User: The target is pyocin activator protein PrtN, and the binder is a minibinder of 89 residues.
Target sequence: MNTAFLLMAQYNGAAVVPLEKVCADYFSHLTPAKLSQKATAGEIDLPIVRIETSQKAARGVHLQDLAAWIDARRAAAQKENDQLQGRR
Starting design, the first reference: SNSLFYIMAVVERLAELVGEMAKKDPEGVKKVVELMEKTDSVEEVLKEASKIFPEHAKELEKIKEAYKDPQKFLRVLYNLSKHILAQLQ

The two are predicted to dock like this:
Amino acid sequence: MNTAFLLMAQYNGAAVVPLEKVCADYFSHLTPAKLSQKATAGEIDLPIVRIETSQKAARGVHLQDLAAWIDARRAAAQKENDQLQGRR
Amino acid sequence: SNSLFYIMAVVERLAELVGEMAKKDPEGVKKVVELMEKTDSVEEVLKEASKIFPEHAKELEKIKEAYKDPQKFLRVLYNLSKHILAQLQ
């Protein structure tokens, strides 16, 4: 089962998920403002999009970008675990 | 394990379980989907699903308990079931 499929089920097929929902589900230790700040600063590799061209427009995360971030974090966690256990 | 992936692990487990159910008895899953189109009651849906798939009843309850909002569990179950049934046709 791929990550994008699971996210589509979680978010009712939305192509762009509101930033507040992403934050509550996957970044519960941050506020949406802090998540956006870290993403903009490059500390979190998660592109933030505006639903409209206005700077006041609601912000979101493209579902495929969230899937890629999740997959990258899973891969990084597996690599760290393998190194701690002495595997190559 | 990695707690950042808890919610994704829960959704993935539910998807695997629905996949097993649909492979064994797709008409049974269709009945559960039809029920979810008629009611918002998580208890009614779990009762019917457990009746049709008694071998999965305990795990379905465990997955439902992982959700703080039972209505979110029901929505995800519905979306997964509809999608998985569509792939079998």
All the structures and binding verdicts discussed here are computed predictions; none has been measured in a laboratory. Trial 1 changes asparagine 79 to methionine, in helix 5 of the binder. With that change, is binding to the target tightened or loosened?

Reply: Loosened, by the look of the prediction, so the starting design stays the reference. The contacts can't say why. Neither version is placed confidently against the target, so what residue 79 touches, before or after, is unknown. The change swaps a polar side chain for a greasy one, but without a reliable pose that is only a description.

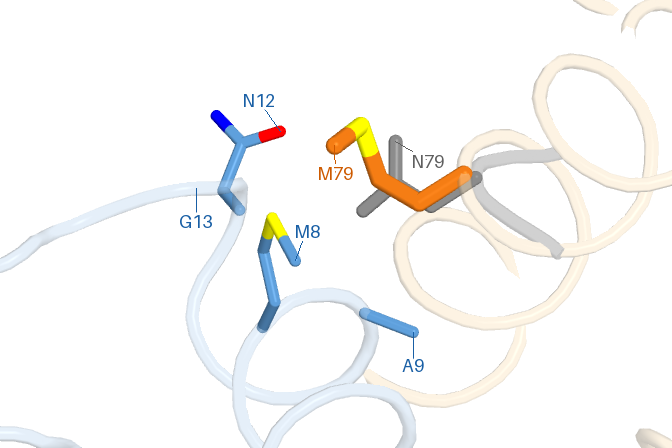
Asparagine 79 to methionine in close-up, with the old side chain gray, the new one orange, and the target's Met8, Ala9, Asn12 and Gly13 blue. Here and below, any dashes link polar atoms that lie close in one sampled model; the text goes by what most predictions agree on, which may be fewer bonds.

User: Trial 2 makes two changes to the starting design: isoleucine 7 to leucine in helix 1, and lysine 72 to arginine in helix 5. In what direction, if any, would the pair move binding to the target?

Reply: Upward, and by a large predicted margin. Both changes are carried forward into the new reference, which now has a pose that can be read. The binder's Leu7 packs against the target's Gln10, Asp25 and Tyr26, while the binder's Arg72 forms a salt bridge with the same Asp25. The old contacts are unknown, and lysine is positively charged too, so charge alone doesn't explain the gain. Since the changes arrive together, neither can claim the credit.

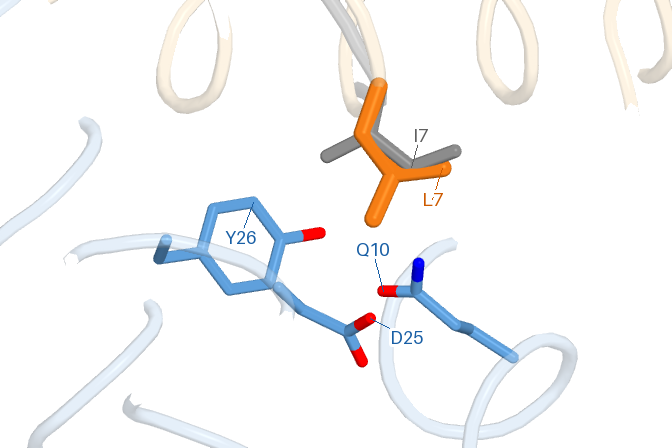
Isoleucine 7 to leucine, shown beside the target's Gln10, Asp25 and Tyr26.

User: Trial 3 changes phenylalanine 5 to leucine, in the loop just before helix 1. Does that weaken binding?

Reply: No, it is predicted to strengthen it, and Leu5 joins the reference. The binder's Phe5 lies against the target's Arg74 and Ala77. Leu5 packs on the target's Ile70 instead, and the neighbouring Leu4 of the binder moves its contact from the target's Trp69 to His29. A likely reason is that leucine, smaller and not aromatic, fits better beside another aliphatic side chain.

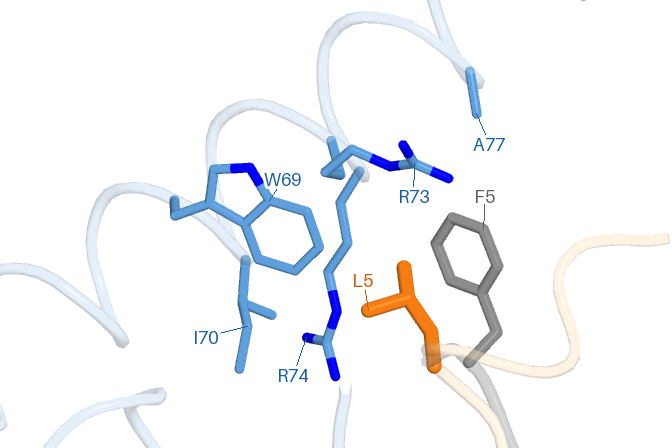
Phenylalanine 5 to leucine, with the target's Trp69, Ile70, Arg73, Arg74 and Ala77.

User: Trial 4 changes alanine 9 to aspartate, in helix 1 of the binder. For binding to the target, is this variant an upgrade or a downgrade?

Reply: An upgrade, according to the prediction, and Asp9 is kept. The binder's Ala9 has no steady contact with the target. Asp9 reaches the target's Arg74 and forms a salt bridge. The probable benefit is simple: a negative charge now meets a positive one, where the small alanine offered nothing.

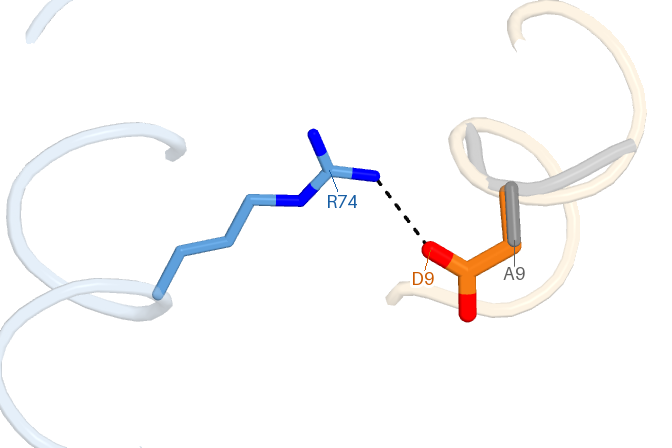
Alanine 9 to aspartate, opposite the target's Arg74.

User: Trial 5 returns to position 79, this time changing asparagine to tyrosine. Is it a gain-of-affinity substitution?

Reply: No, predicted affinity is about the same, and Asn79 stays in the reference. Now that there is a pose, its role is visible. The binder's Asn79 hydrogen-bonds to the backbone of the target's Ala9 and to the target's Asn12, and also packs on Ala9. Tyr79 gives up those hydrogen bonds but spreads over the target's Met8, Ala9, Asn12 and Gly13. Nearby, the binder's Val76 gains contact with the target's Ala9, while its Val11 loses the target's Leu6. Broader packing plausibly offsets the lost polar contacts.

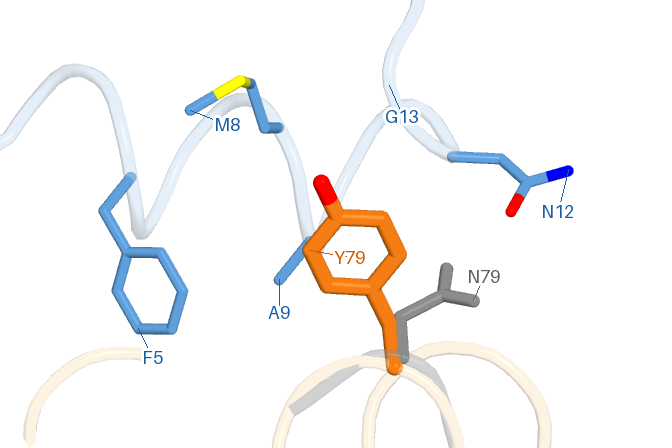
Asparagine 79 to tyrosine, with the target's Phe5, Met8, Ala9, Asn12 and Gly13.

User: Trial 6 changes leucine 4 to proline, in the binder's opening loop. With that change, is binding tightened or loosened?

Reply: Seemingly neither; the prediction is about level, and Leu4 remains. The binder's Leu4 packs on the target's His29. Pro4 loses that and makes only slight contact with the target's Asp25 and Tyr26. Losing the contact at so little predicted cost suggests that this end of the loop contributes little.

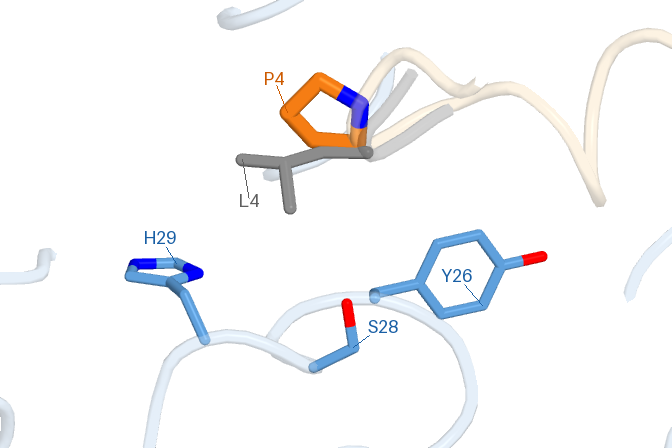
Leucine 4 to proline, near the target's Tyr26, Ser28 and His29.

User: Trial 7 changes leucine 7 to phenylalanine, in helix 1. In what direction, if any, would that move binding?

Reply: Downward, the prediction says, so Leu7 stays. In the reference, the binder's Leu7 packs on the target's Gln10 and Asp25. Phe7 keeps Asp25 but loses Gln10. The bulkier aromatic ring may simply fit this spot less well than leucine does.

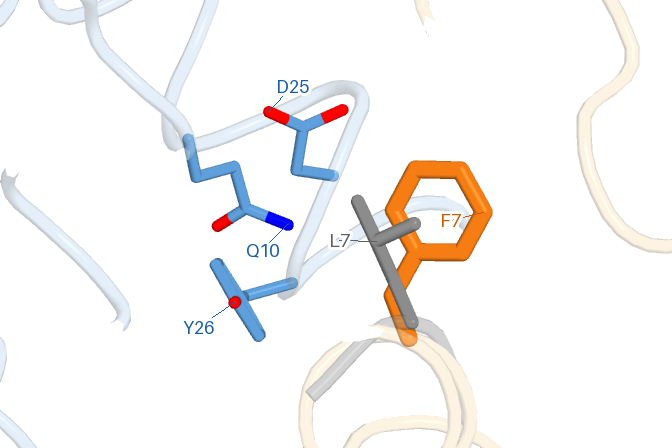
Leucine 7 to phenylalanine, with the target's Gln10, Asp25 and Tyr26.

User: Trial 8 makes two changes: valine 11 to proline in helix 1, and leucine 80 to histidine in helix 5. Does the pair weaken binding?

Reply: Yes, by a large predicted margin, and the reference is unchanged. The binder's Val11 packs on the target's Leu6, and its Leu80 packs on the target's Phe5 and Ala9. With both replaced, there is no longer a confident placement on the target, so no new contacts can be read. Proline tends to disrupt helices, and histidine is more polar than leucine in a greasy setting. Either could be to blame, and this trial can't separate them.

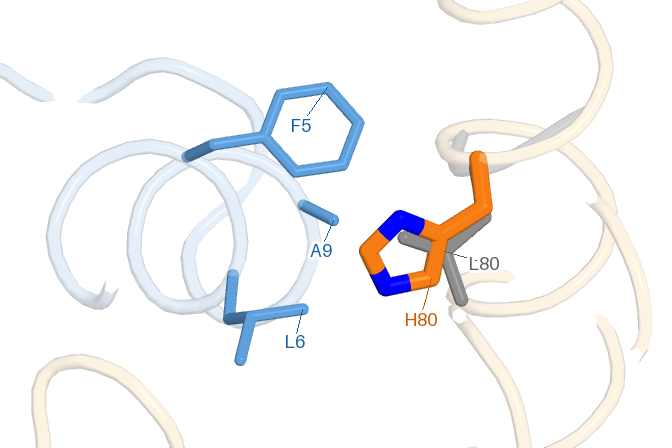
Leucine 80 to histidine, with the variant laid onto the earlier design's pose beside the target's Phe5, Leu6 and Ala9.

User: Trial 9 tries asparagine 79 to methionine again, now in the current reference. For binding to the target, is this variant an upgrade or a downgrade?

Reply: A downgrade, as predicted, and Asn79 stays. This time the contacts are visible. Met79 still packs on the target's Ala9 and Asn12, but both hydrogen bonds made by Asn79 are gone. Tyr79 lost them as well and held level, but it also reached the target's Met8 and Gly13. Methionine gains no such extra packing, which may be why it falls short.

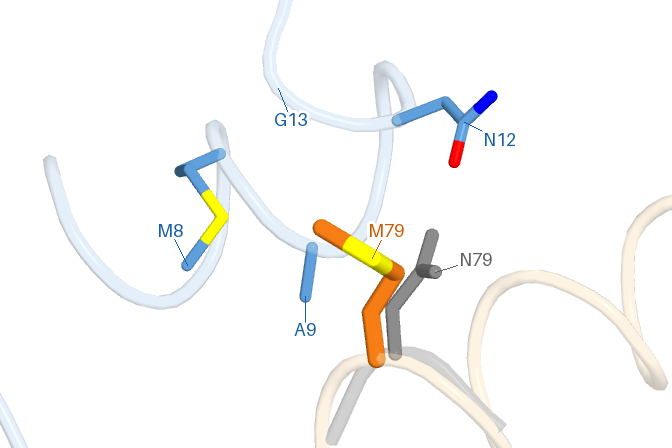
Asparagine 79 to methionine in the later reference, with the target's Met8, Ala9, Asn12 and Gly13.

User: Trial 10 changes alanine 15 to threonine, in helix 1 of the binder. Is it a gain-of-affinity substitution?

Reply: No, it is predicted to reduce affinity greatly, so Ala15 is retained. The contact list alone would not suggest this. The binder's Ala15 packs on the target's Met1, while Thr15 touches Met1, Phe5 and Leu6. One loss appears elsewhere: the binder's Met8 no longer packs on the target's Thr3. Perhaps the larger side chain crowds a tight spot, but that is a tentative reading.

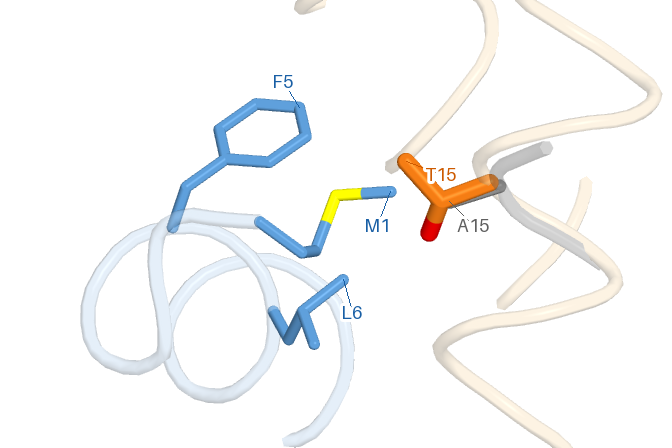
Alanine 15 to threonine, with the target's Met1, Phe5 and Leu6.

User: Trial 11 changes histidine 83 to methionine, in helix 5. With that change, is binding tightened or loosened?

Reply: Tightened, by the look of the prediction, and Met83 enters the reference. The binder's His83 packs only on the target's Phe5. Met83 keeps Phe5 and adds the target's Met8 and Ala9. Around it, the binder's Gln87 gains contact with Phe5 while its Leu80 loses it. A long, greasy side chain probably suits this largely hydrophobic patch better than histidine.

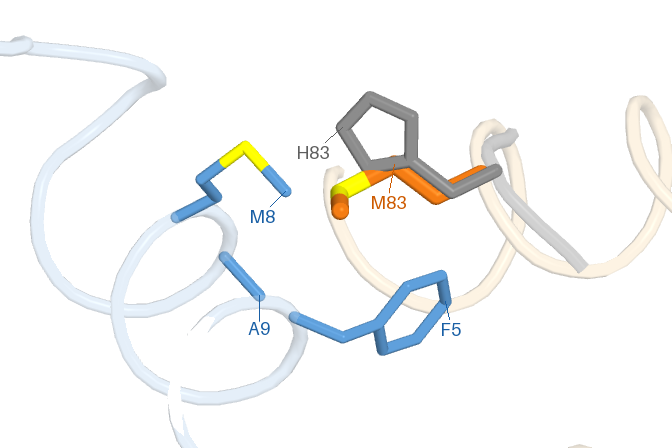
Histidine 83 to methionine, with the target's Phe5, Met8 and Ala9.

User: Trial 12 changes serine 81 to leucine, also in helix 5. In what direction, if any, would that move binding?

Reply: No direction; the prediction stays about where it was, and Ser81 remains. Neither the binder's Ser81 nor Leu81 makes steady contact with the target. A greasy side chain can hardly help an interface it doesn't reach.

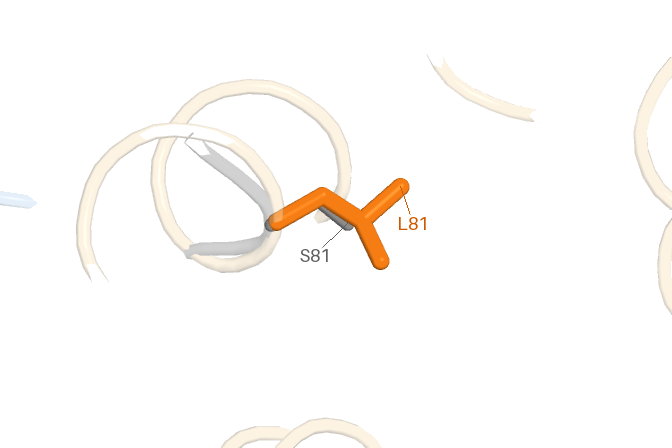
Serine 81 to leucine, with no target residue close enough to be drawn.

User: Trial 13 makes two changes: leucine 7 to phenylalanine in helix 1, and arginine 75 to valine in helix 5. Does the pair weaken binding?

Reply: Yes, it is predicted to, and neither change is kept. Phe7 now packs on the target's Gln10, Asp25 and Tyr26, one more residue than Leu7 touches. The binder's Arg75 packs on the target's Asn12, whereas the shorter Val75 makes only slight contact there. Phenylalanine 7 alone was also predicted to be worse, so it may contribute here despite its wider contact. How much valine 75 adds is unresolved.

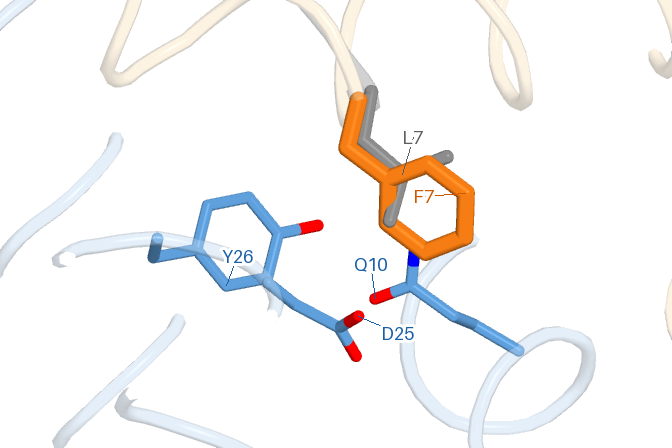
Leucine 7 to phenylalanine in the paired variant, with the target's Gln10, Asp25 and Tyr26.

User: Trial 14 changes valine 11 to isoleucine, in helix 1. For binding to the target, is this variant an upgrade or a downgrade?

Reply: Neither; the prediction makes it a sideways move, and Val11 stays. The binder's Val11 packs on the target's Leu6. Ile11 keeps that and adds the target's Gln10, but the binder's Leu7 loses its own contact with Gln10. The slightly larger side chain appears to take over a contact rather than create a new one.

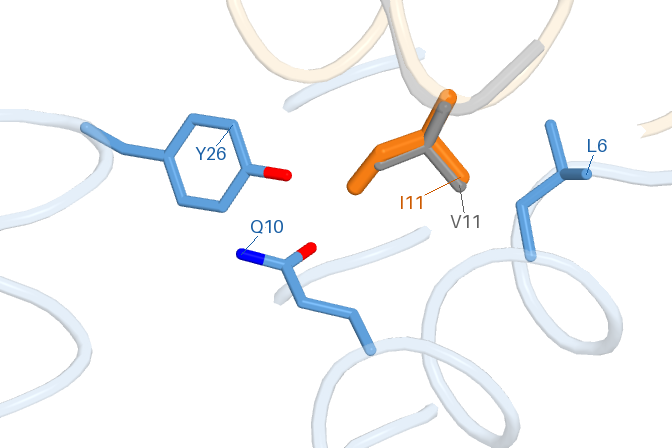
Valine 11 to isoleucine, with the target's Leu6, Gln10 and Tyr26.

User: Trial 15 makes two changes: methionine 8 to isoleucine in helix 1, and arginine 75 to glutamine in helix 5. Is the pair a gain of affinity?

Reply: No, predicted affinity is about unchanged, and the reference stands. The binder's Met8 sits among the target's Thr3, Leu6, Leu7, Tyr26 and Ile70, and Ile8 touches all five as well. Gln75 keeps Arg75's packing on the target's Asn12 and adds a hydrogen bond to it. The similar contacts fit the level result, though two opposing effects could also cancel.

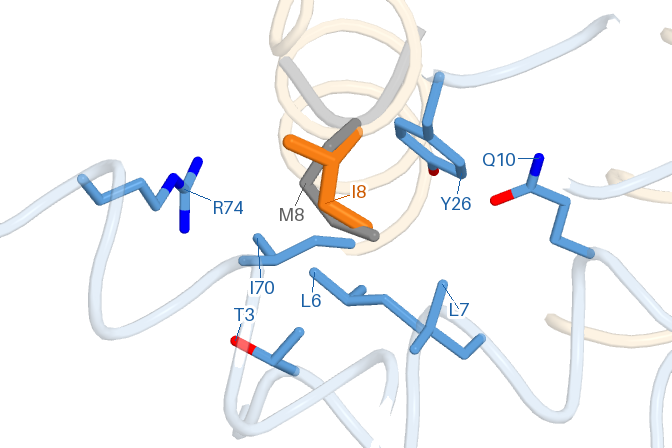
Methionine 8 to isoleucine, with the target's Thr3, Leu6, Leu7, Gln10, Tyr26, Ile70 and Arg74.

User: Trial 16 changes glutamate 16 to asparagine, in helix 1. With that change, is binding tightened or loosened?

Reply: Seemingly neither, as far as the prediction shows, so Glu16 remains. The binder's Glu16 has no steady contact with the target, and Asn16 only grazes the target's Met1. So slight a touch would not be expected to matter much.

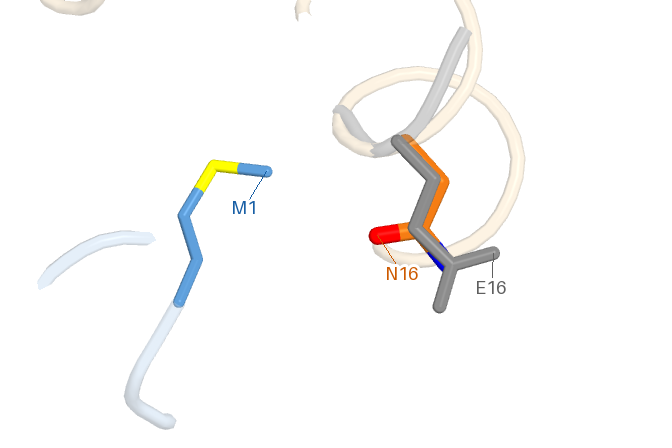
Glutamate 16 to asparagine, near the target's Met1.

User: Trial 17 makes two changes: methionine 8 to isoleucine again in helix 1, and valine 76 to isoleucine in helix 5. In what direction, if any, would the pair move binding?

Reply: Downward, by prediction, so neither change is kept. Ile8 again touches the same five target residues as Met8. The binder's Val76 only brushes the target's Ala9 and Gln10, while Ile76 packs on Gln10, and the binder's Leu7 gains the target's Tyr26. Nothing in these contacts explains the decline. Isoleucine 8 was level when paired with glutamine 75, which casts some suspicion on isoleucine 76, but no trial isolates it.

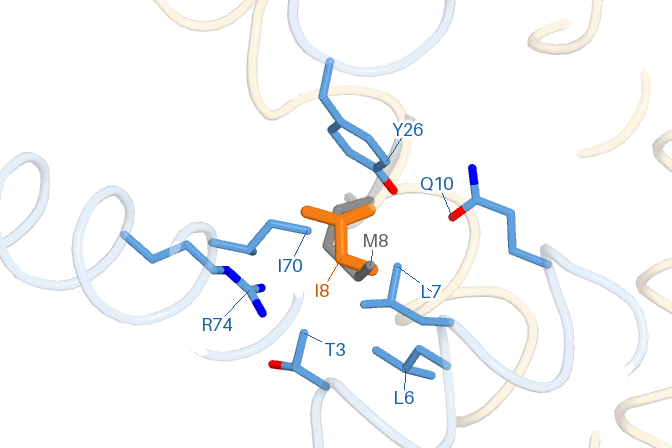
Methionine 8 to isoleucine in the second pairing, with the target's Thr3, Leu6, Leu7, Gln10, Tyr26, Ile70 and Arg74.

User: Which design is the overall best, and what does it carry?

Reply: It is the reference set in trial 11, predicted to bind far better than the starting design and with a confidently modelled interface. It carries leucine 5, leucine 7, aspartate 9, arginine 72 and methionine 83.
Final design: SNSLLYLMDVVERLAELVGEMAKKDPEGVKKVVELMEKTDSVEEVLKEASKIFPEHAKELEKIKEAYKDPQRFLRVLYNLSKMILAQLQ

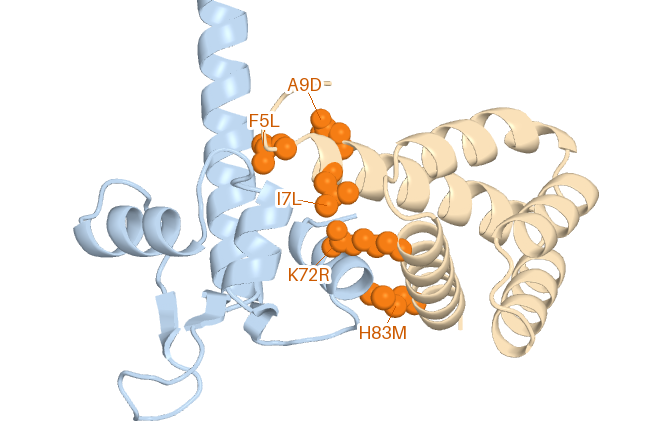
The whole final complex, with the target pale blue, the binder pale orange, and the side chains that differ from the start as orange spheres.

User: So what does this target want from a binder?

Reply: The predictions favor two binder helices, 1 and 5, that combine greasy packing with a few well-placed charges. In the loop before helix 1, leucine 5 suits the target's Ile70, Arg73 and Arg74 better than phenylalanine. At position 7, leucine is favored over phenylalanine beside the target's Gln10 and Asp25. Position 8 wants a hydrophobic side chain among the target's Thr3, Leu6, Leu7, Tyr26 and Ile70; methionine is the safe choice, since isoleucine was tried only in pairs.

For charge, aspartate 9 pairs with the target's Arg74, as does the binder's Glu12, which was never varied. Arginine 72 pairs with the target's Asp25, though its own share of the early gain is unproven.

On helix 5, methionine 83 covers the target's Phe5, Met8 and Ala9 better than histidine. Position 79 needs either asparagine's hydrogen bonds or tyrosine's broad packing; methionine supplies neither. Position 15 should stay small, since threonine is predicted to cost a great deal.

Avoid combining proline 11 with histidine 80, and treat isoleucine 76 and valine 75 with caution, as both appeared only in losing pairs. Positions 4, 16 and 81 look tolerant of the single changes tried, as does position 11 when valine becomes isoleucine, so effort is better spent elsewhere.